# Side-chain swaps in a minibinder against a ChsH2 OB-fold protein

The starting design was a 94-residue minibinder of strands and helices, with no reliably predicted position on its target, a ChsH2 C-terminal OB-fold domain-containing protein from Pseudoteredinibacter. All structures and binding effects described here were computed, not measured.

Target sequence (possibly one domain of the protein): MVGQSINGHGPWAEYQQRLNAGQFCIQQGGNGDYFFYPRVNVPAQGGTDWQWVEASGRASIYSLSRIPQRPERGGDYYVAIVELAEGPRLMSQLRLNLDAQPQIGDSVLAIIEQKEDADALLVFQHGEVA

Starting design: GDLTLETELNFEFIVNGKDYSIEVEAEIEIDEDDAEDDKEEFFETMMEAFEEKAEYKLEKLKDLELSEEQLEEILSMFDEPIQMIFDEFMKDLQ

A model of the two together, with the target as the first chain:
């Protein structure tokens, strides 16, 4: 399997198109290792021997940051570096249940927030999702 | 600054066959305009703040003595996480 762009766009555009369609996809190299963020070449090894796979969406909190934001824009929010069950780490906003107190090591689950006039956003939900 | 970035990073490492973990917390006050105007200087400020906190935490590990090379290796573990936090903050800066 080789990495290629569906509409002639690079891997970032293809990742985003899949996300907009409701699929969170990551890349898996021919060596079986997963990687994220989207790239043309397999990290370290190089070359284009990789394929898109749908990620499980399961992750754990590796780091936790409270990002300041002015109240008129929604107030402070949490972001985390999460470690996917597949191995890669990525930064994402957290969505919290009321009264949640996220901690490093907690399990989180990928959620795709769809938008009518904008690209979908990948976030991670802390706490159980129905 | 009129905003405060608060961040907590957990790092696990092995020295001489023994497991260690530190949790580094930093609060960084930010002037939004200055951060946008000189992103590289802001990143360096973040890195320095975390490295100072990390060194302090490492000194408090009672049964651990680190060589200069070991310390540099442990501190280098902050590079990727801090870069990721920086990128997220700059993306969402108001």

Each trial changed the current lead, initially the starting design, and was compared with it. Swapped residues always belonged to the binder.

## Trial 1. Position 94

Methionine was put in place of the terminal Gln94, which had no dependable contacts. All told, the variant was predicted to bind about as well, and it was not kept. Met94 only grazed target Arg73, probably too little to anchor the binder.

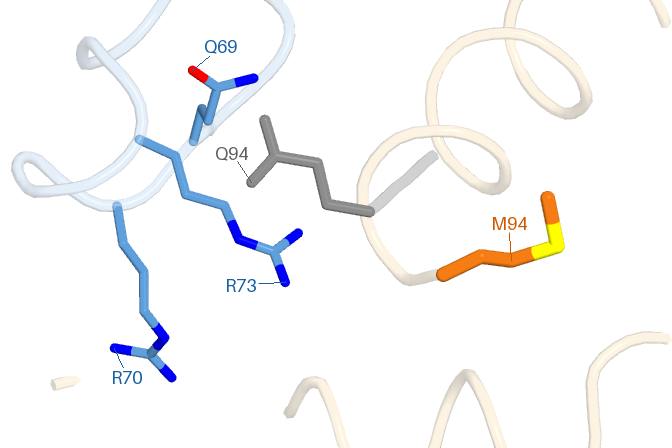
Methionine (orange) in place of Gln94 (gray), with target Gln69, Arg70 and Arg73 (blue). In every panel, a dashed line is a polar contact in that particular model; the text goes by what most predictions agree on, which may be fewer bonds.

## Trial 2. Position 81

Arginine went in place of Pro81, a third-helix residue whose partners were unresolved. With this swap, the complex was expected to form less readily. The binder's placement stayed uncertain, leaving no contacts to explain the loss.

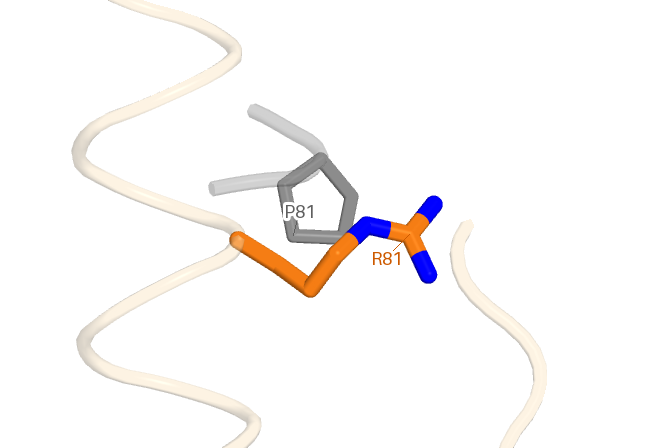
Arginine in place of Pro81, with the old binder laid onto the new pose.

## Trial 3. Positions 11 and 88

This trial combined tryptophan in place of Phe11, in the first strand, with aspartate in place of Glu88, in the third helix. Neither original had assignable contacts. Our model suggested that the pair hindered recognition of the target. No clear binding mode emerged, and neither swap could be blamed individually.

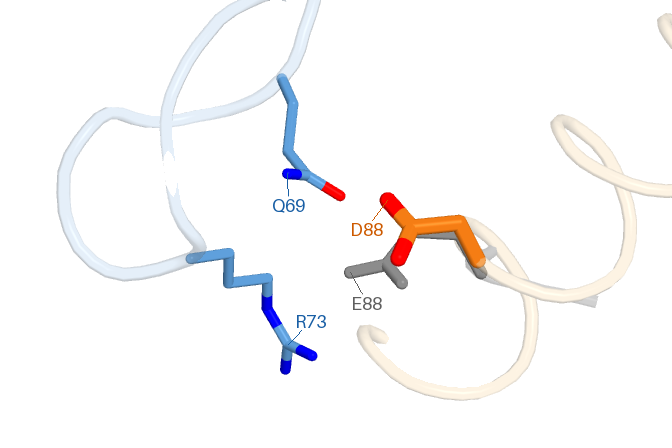
Aspartate in place of Glu88, with target Gln69 and Arg73 and the old binder laid onto the new pose.

## Trial 4. Position 81

Isoleucine was tried in place of Pro81, still without defined partners. Per the model, this probably lowered affinity, so the starting design remained the current lead. The pose was again unresolved. Although proline often strains a helix, removing it was apparently not enough.

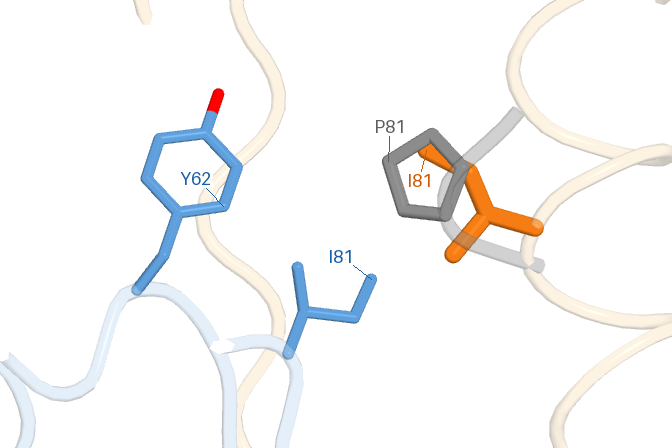
Isoleucine in place of Pro81, with target Tyr62 and Ile81.

## Trial 5. Position 8

Lysine went in place of Glu8, a first-strand residue with no established contacts. For this swap, the model expected binding to rise, and the variant became the current lead. Lys8 formed a backbone-to-backbone hydrogen bond with target Leu64, as paired strands do, and rested against target Ile104. Its long aliphatic stem may have suited isoleucine, and reducing the binder's considerable negative charge may also have helped.

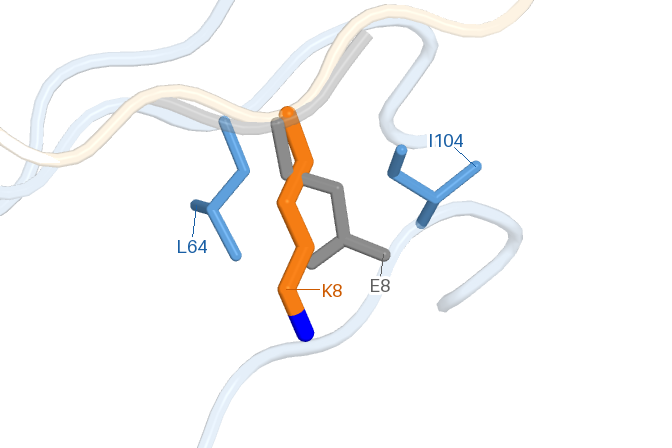
Lysine in place of Glu8, with target Leu64 and Ile104.

## Trial 6. Position 92

Serine was put in place of Asp92, which lay against target Tyr77 from the third helix and hydrogen-bonded to it. Overall, the variant was predicted to bind more strongly, and the swap was carried forward. Ser92 still touched Tyr77, while its backbone bonded to target Arg73. A small, neutral side chain was plausibly easier to accommodate beside the ring than a carboxylate.

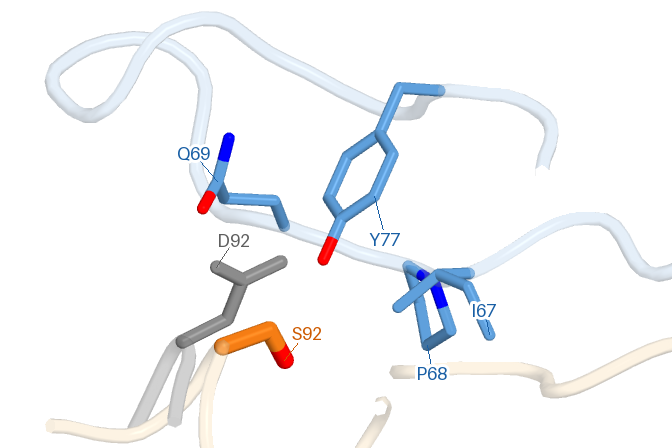
Serine in place of Asp92, with target Ile67, Pro68, Gln69 and Tyr77.

## Trial 7. Position 10

Valine went in place of Asn10, a first-strand residue touching target Ile104. After this swap, the complex was expected to form about as readily, and asparagine stayed. Val10 touched the same isoleucine, so added hydrophobicity seemed to offer nothing.

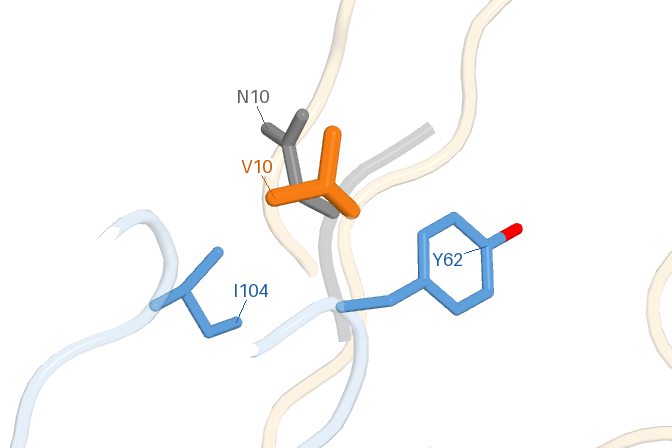
Valine in place of Asn10, with target Tyr62 and Ile104.

## Trial 8. Position 81

Glutamine was put in place of Pro81, which now brushed target Ile81. Our model suggested that this enhanced recognition, and the swap joined the current lead. Gln81 packed against target Ile81 and hydrogen-bonded to target Ser63. The backbones of binder Glu6 and Asn10 gained bonds to target Ser65 and Ser63, respectively. Asn10 also met target Tyr62, while binder Leu9 lost contact with Ser63.

A neutral amide able to both pack and bond probably suited this partly polar spot. Arginine and isoleucine had been tested before the binder had a settled pose, however, so the comparison was imperfect.

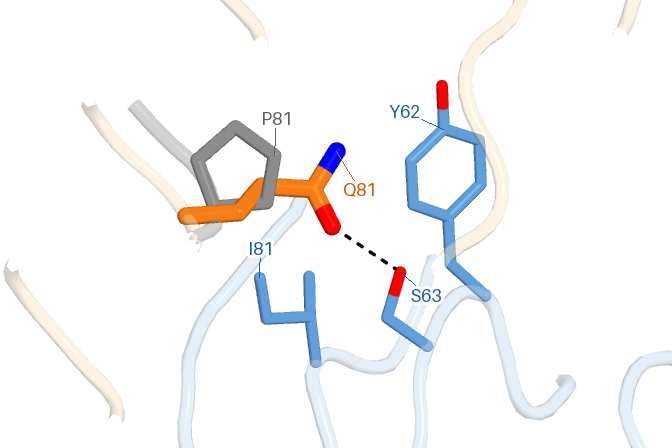
Glutamine in place of Pro81, with target Tyr62, Ser63 and Ile81.

## Trial 9. Position 10

Glutamine went in place of Asn10, which touched target Tyr62 and Ile104 and bonded through its backbone to target Ser63. Per the model, affinity probably fell, and the swap was dropped. Gln10 kept the packing and bonded to the Tyr62 backbone instead of Ser63. The bonds from binder Glu6 to target Ser65 and from binder Gln81 to Ser63 disappeared, suggesting that the longer side chain shifted the interface.

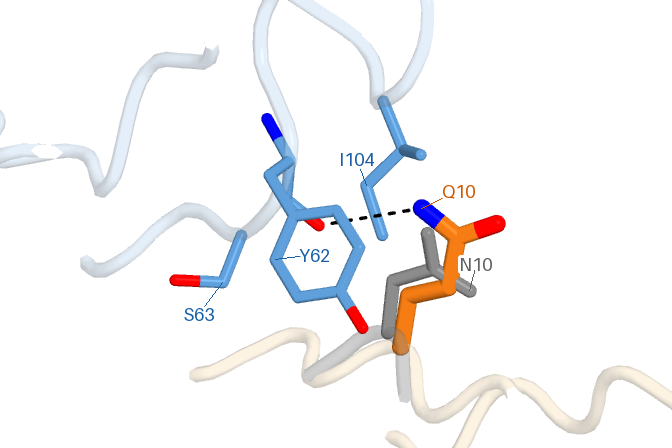
Glutamine in place of Asn10, with target Tyr62, Ser63 and Ile104.

## Trial 10. Positions 3 and 10

Phenylalanine in place of Leu3, a first-strand residue resting on target Pro68, accompanied glutamine in place of Asn10, which contacted target Tyr62, Ser63 and Ile104. For this pair, the model expected binding to fall, and neither was kept. Phe3 spread across target Pro68, Gln69 and Arg70. Gln10 kept its packing but its backbone bonded to Tyr62 instead of Ser63, and binder Glu6 lost its bond to target Ser65. Glutamine had been unfavorable alone, so phenylalanine's effect remained unclear.

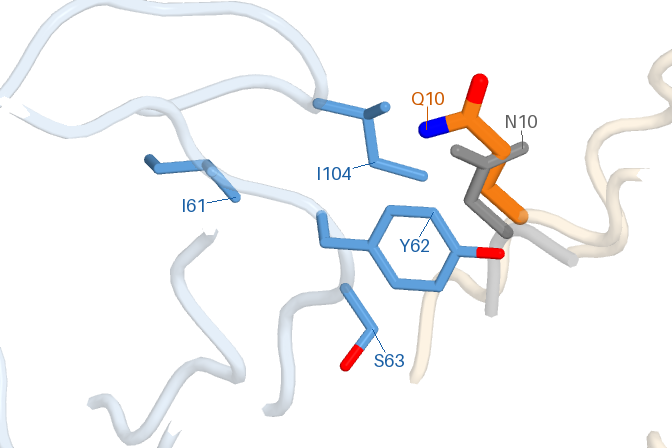
Glutamine in place of Asn10, with target Ile61, Tyr62, Ser63 and Ile104.

## Trial 11. Position 86

Alanine was put in place of Phe86, a third-helix residue without persistent target contact. All told, the variant was predicted to bind more weakly and was set aside. Ala86 made no lasting contact either, yet binder Glu6 lost its bond to target Ser65. The ring may have supported the binder's own fold.

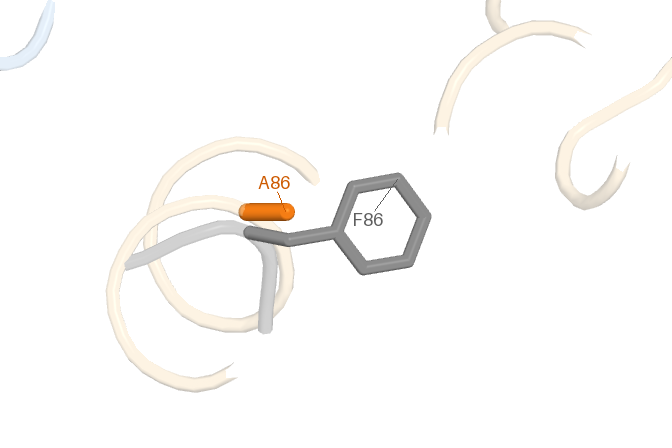
Alanine in place of Phe86.

## Trial 12. Position 10

Serine went in place of Asn10, the neighbor of target Tyr62, Ser63 and Ile104. With serine, the complex was expected to form less readily, and the current lead stood. Ser10 retained the packing, but its backbone bonded to Tyr62 rather than Ser63, and binder Glu6 and Gln81 lost their bonds to the target serines. Shortening this side chain apparently disturbed the fit much as lengthening had.

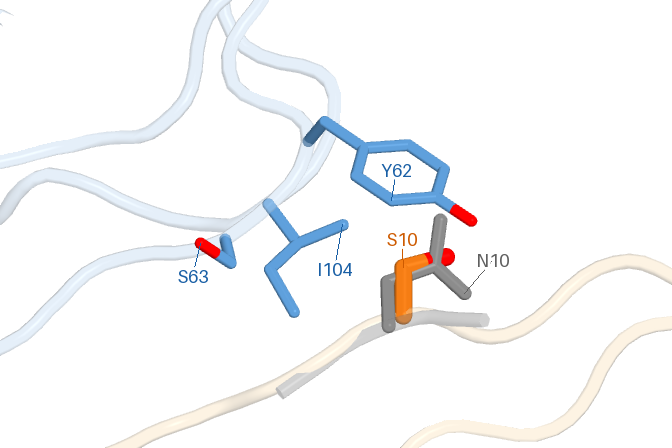
Serine in place of Asn10, with target Tyr62, Ser63 and Ile104.

## Trial 13. Position 37

Alanine was tried in place of Asp37, a first-helix residue with no regular target partner. Our model suggested that recognition was essentially unaffected, and the swap was not adopted. Ala37 also lacked a partner, consistent with a position outside the interface.

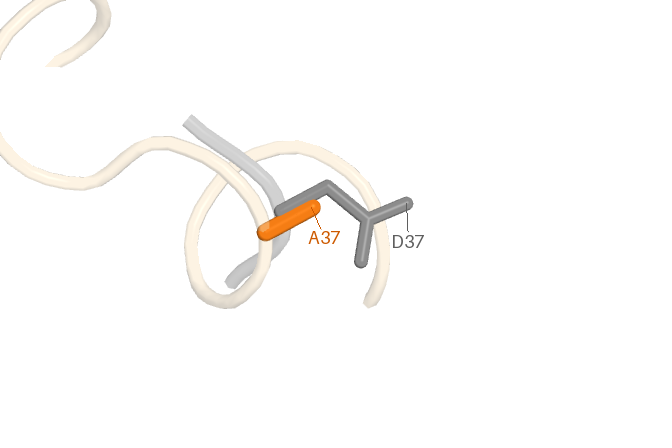
Alanine in place of Asp37.

## Trial 14. Position 94

Glutamate went in place of the terminal Gln94, whose backbone now bonded to target Arg73. Per the model, this probably did not alter affinity, and glutamine stayed. The backbone bond persisted and no salt bridge appeared, which likely explained why the added charge mattered little.

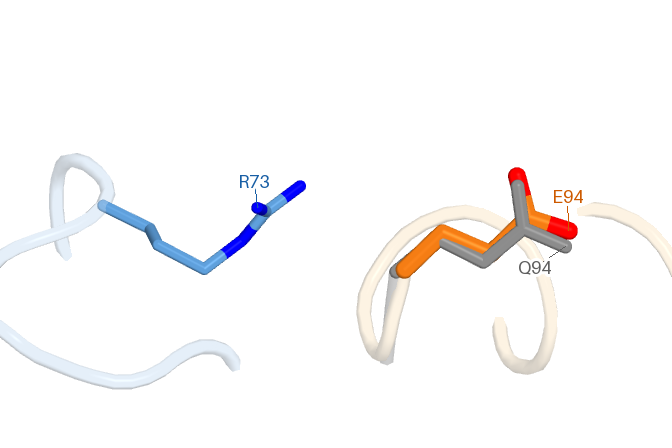
Glutamate in place of Gln94, with target Arg73.

## Trial 15. Position 10

Glutamate was put in place of Asn10, still engaging target Tyr62, Ser63 and Ile104. For this swap, the model expected binding to fall sharply, and it was discarded. Glu10 retained only Ile104, and binder Glu6 and Gln81 lost their bonds to the target serines. Binder Glu12 also no longer lay near the like-charged target Glu83, but any relief was insufficient. Since the similarly sized glutamine cost less, the negative charge probably added to the damage.

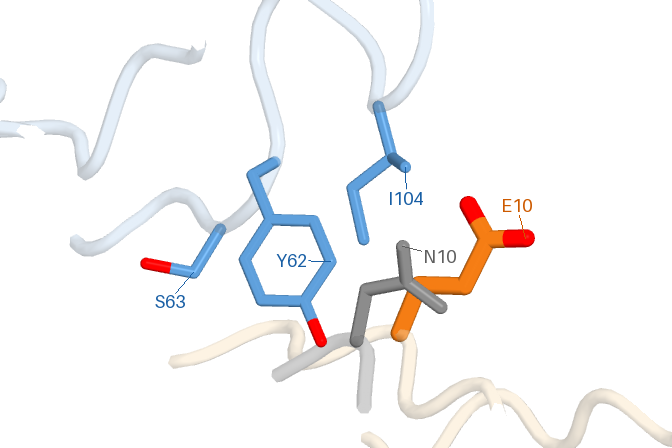
Glutamate in place of Asn10, with target Tyr62, Ser63 and Ile104.

## Trial 16. Position 6

Tyrosine went in place of Glu6, a first-strand residue that lay against target Arg66 and bonded through its backbone to target Ser65 and the Arg66 backbone. On balance, the variant was predicted to bind no differently and was not kept. Tyr6 preserved both Arg66 contacts but lost the Ser65 bond. Backbone pairing seemed to matter more than side-chain identity, and losing the Ser65 bond alone was unlikely to explain the earlier setbacks.

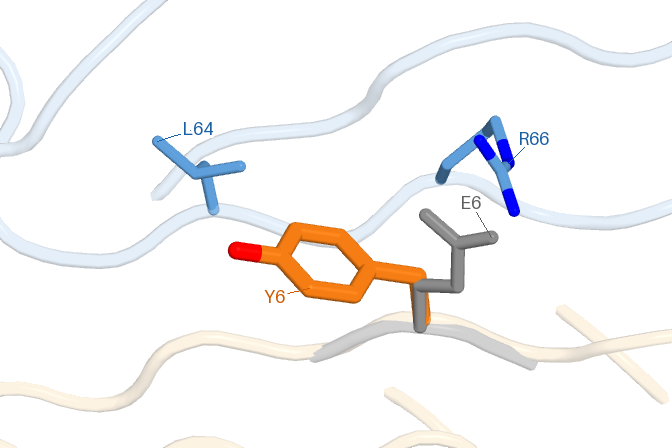
Tyrosine in place of Glu6, with target Leu64 and Arg66.

## Trial 17. Positions 11 and 23

Valines were put in place of Phe11, which skimmed target Tyr62, and Glu23, a second-strand residue against target Ile104. With both swaps, the complex was expected to form more readily, and the variant became the current lead. Each valine kept its predecessor's contact, and binder Asn10 gained a bond to the Tyr62 backbone. Valine favors strands and should suit isoleucine better than glutamate does, but neither swap was tested alone.

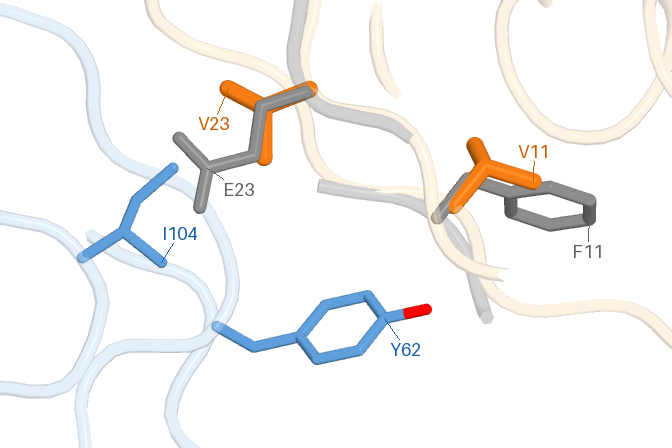
Valines in place of Glu23 and Phe11, with target Tyr62 and Ile104.

## Trial 18. Positions 23 and 89

Phenylalanine in place of Val23, beside target Ile104, was paired with isoleucine in place of Phe89, a third-helix residue resting on target Pro68. Our model suggested that this hindered recognition, and both were dropped. Phe23 still met Ile104, whereas Ile89 touched target Ile67 instead of Pro68. Binder Glu6 and Asn10 lost their bonds to target Ser65 and Tyr62, respectively. Crowding at position 23 or loss of aromatic packing against proline could have been responsible.

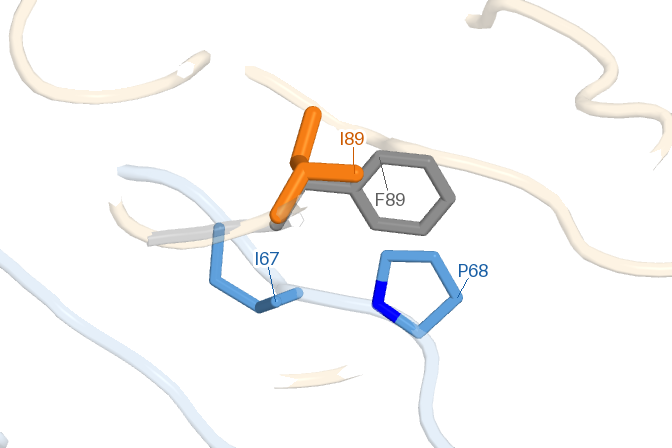
Isoleucine in place of Phe89, with target Ile67 and Pro68.

## Trial 19. Position 12

Methionine went in place of Glu12 in the first strand. The glutamate touched target Tyr62, bonded to it through the binder backbone, and formed a salt bridge with target Arg89 while lying near target Glu83. Per the model, affinity probably did not change, and glutamate stayed. Met12 kept only the Tyr62 contacts, so the lost attraction and lost repulsion may have cancelled.

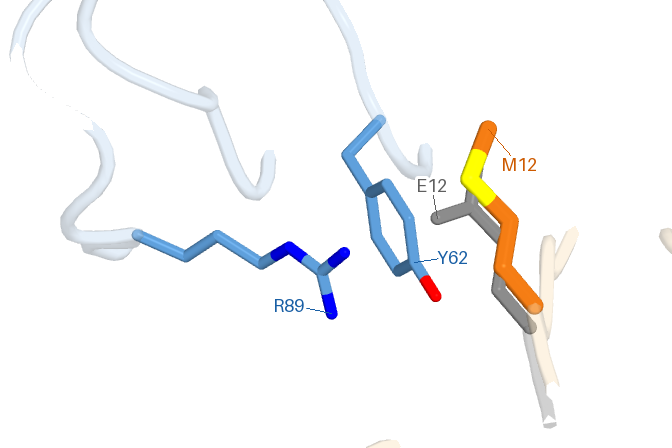
Methionine in place of Glu12, with target Tyr62 and Arg89.

## The resulting design

The best design came from trial 17 and carried Lys8, Val11, Val23, Gln81 and Ser92. It was predicted to bind far better than the starting design, with a confidently modelled interface.

Final sequence: GDLTLETKLNVEFIVNGKDYSIVVEAEIEIDEDDAEDDKEEFFETMMEAFEEKAEYKLEKLKDLELSEEQLEEILSMFDEQIQMIFDEFMKSLQ

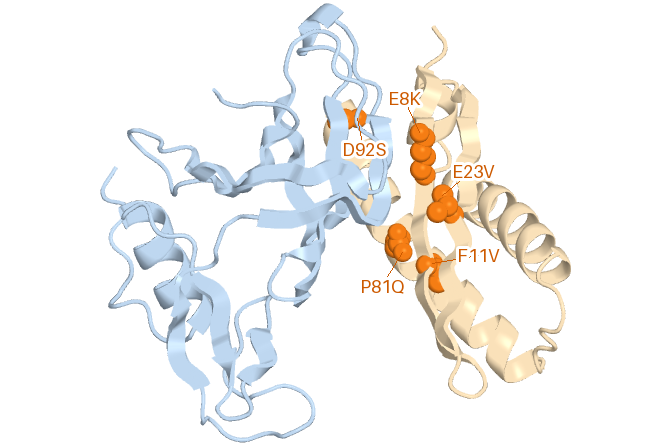
The whole final complex, with the target pale blue, the binder pale orange and side chains that differ from the start as orange spheres.

## What the target wanted from a binder

The predictions favored a first strand running along target Tyr62 to Pro68, with backbone pairing from binder positions 6 and 8 to target Arg66 and Leu64. Lysine was preferred to glutamate at position 8. Position 10 favored asparagine, which ultimately bonded to both target Tyr62 and Ser63. Binder Thr7 bonded to target Ser65, and binder Leu3 and Leu5 covered target Pro68. Valines at positions 11 and 23 were favored as a pair, the latter against target Ile104.

In the third helix, the predictions favored neutral polar residues at two positions: glutamine at 81, bonding to target Ser63, and serine at 92, which finally lay against target Tyr77 and bonded to the Pro68 backbone. Between them, binder Met84 packed against target Ile81 and Met91, binder Ile85 against target Ser65, binder Glu88 against target Ile67, Tyr77 and Val79, and binder Phe89 against target Pro68. None of these four was varied alone.

Binder Glu6, Glu12 and Glu32 formed salt bridges with target Arg66, Arg89 and Arg70, respectively, although positions 6 and 12 had tolerated uncharged replacements. The swaps at positions 37 and 94 made little difference. The predictions argued against alanine at 86, against Phe23 combined with Ile89 and, at least in the starting design, against arginine or isoleucine at 81 and Trp11 combined with Asp88. Once Gln81 was present, they disfavored every replacement tried for Asn10, above all glutamate.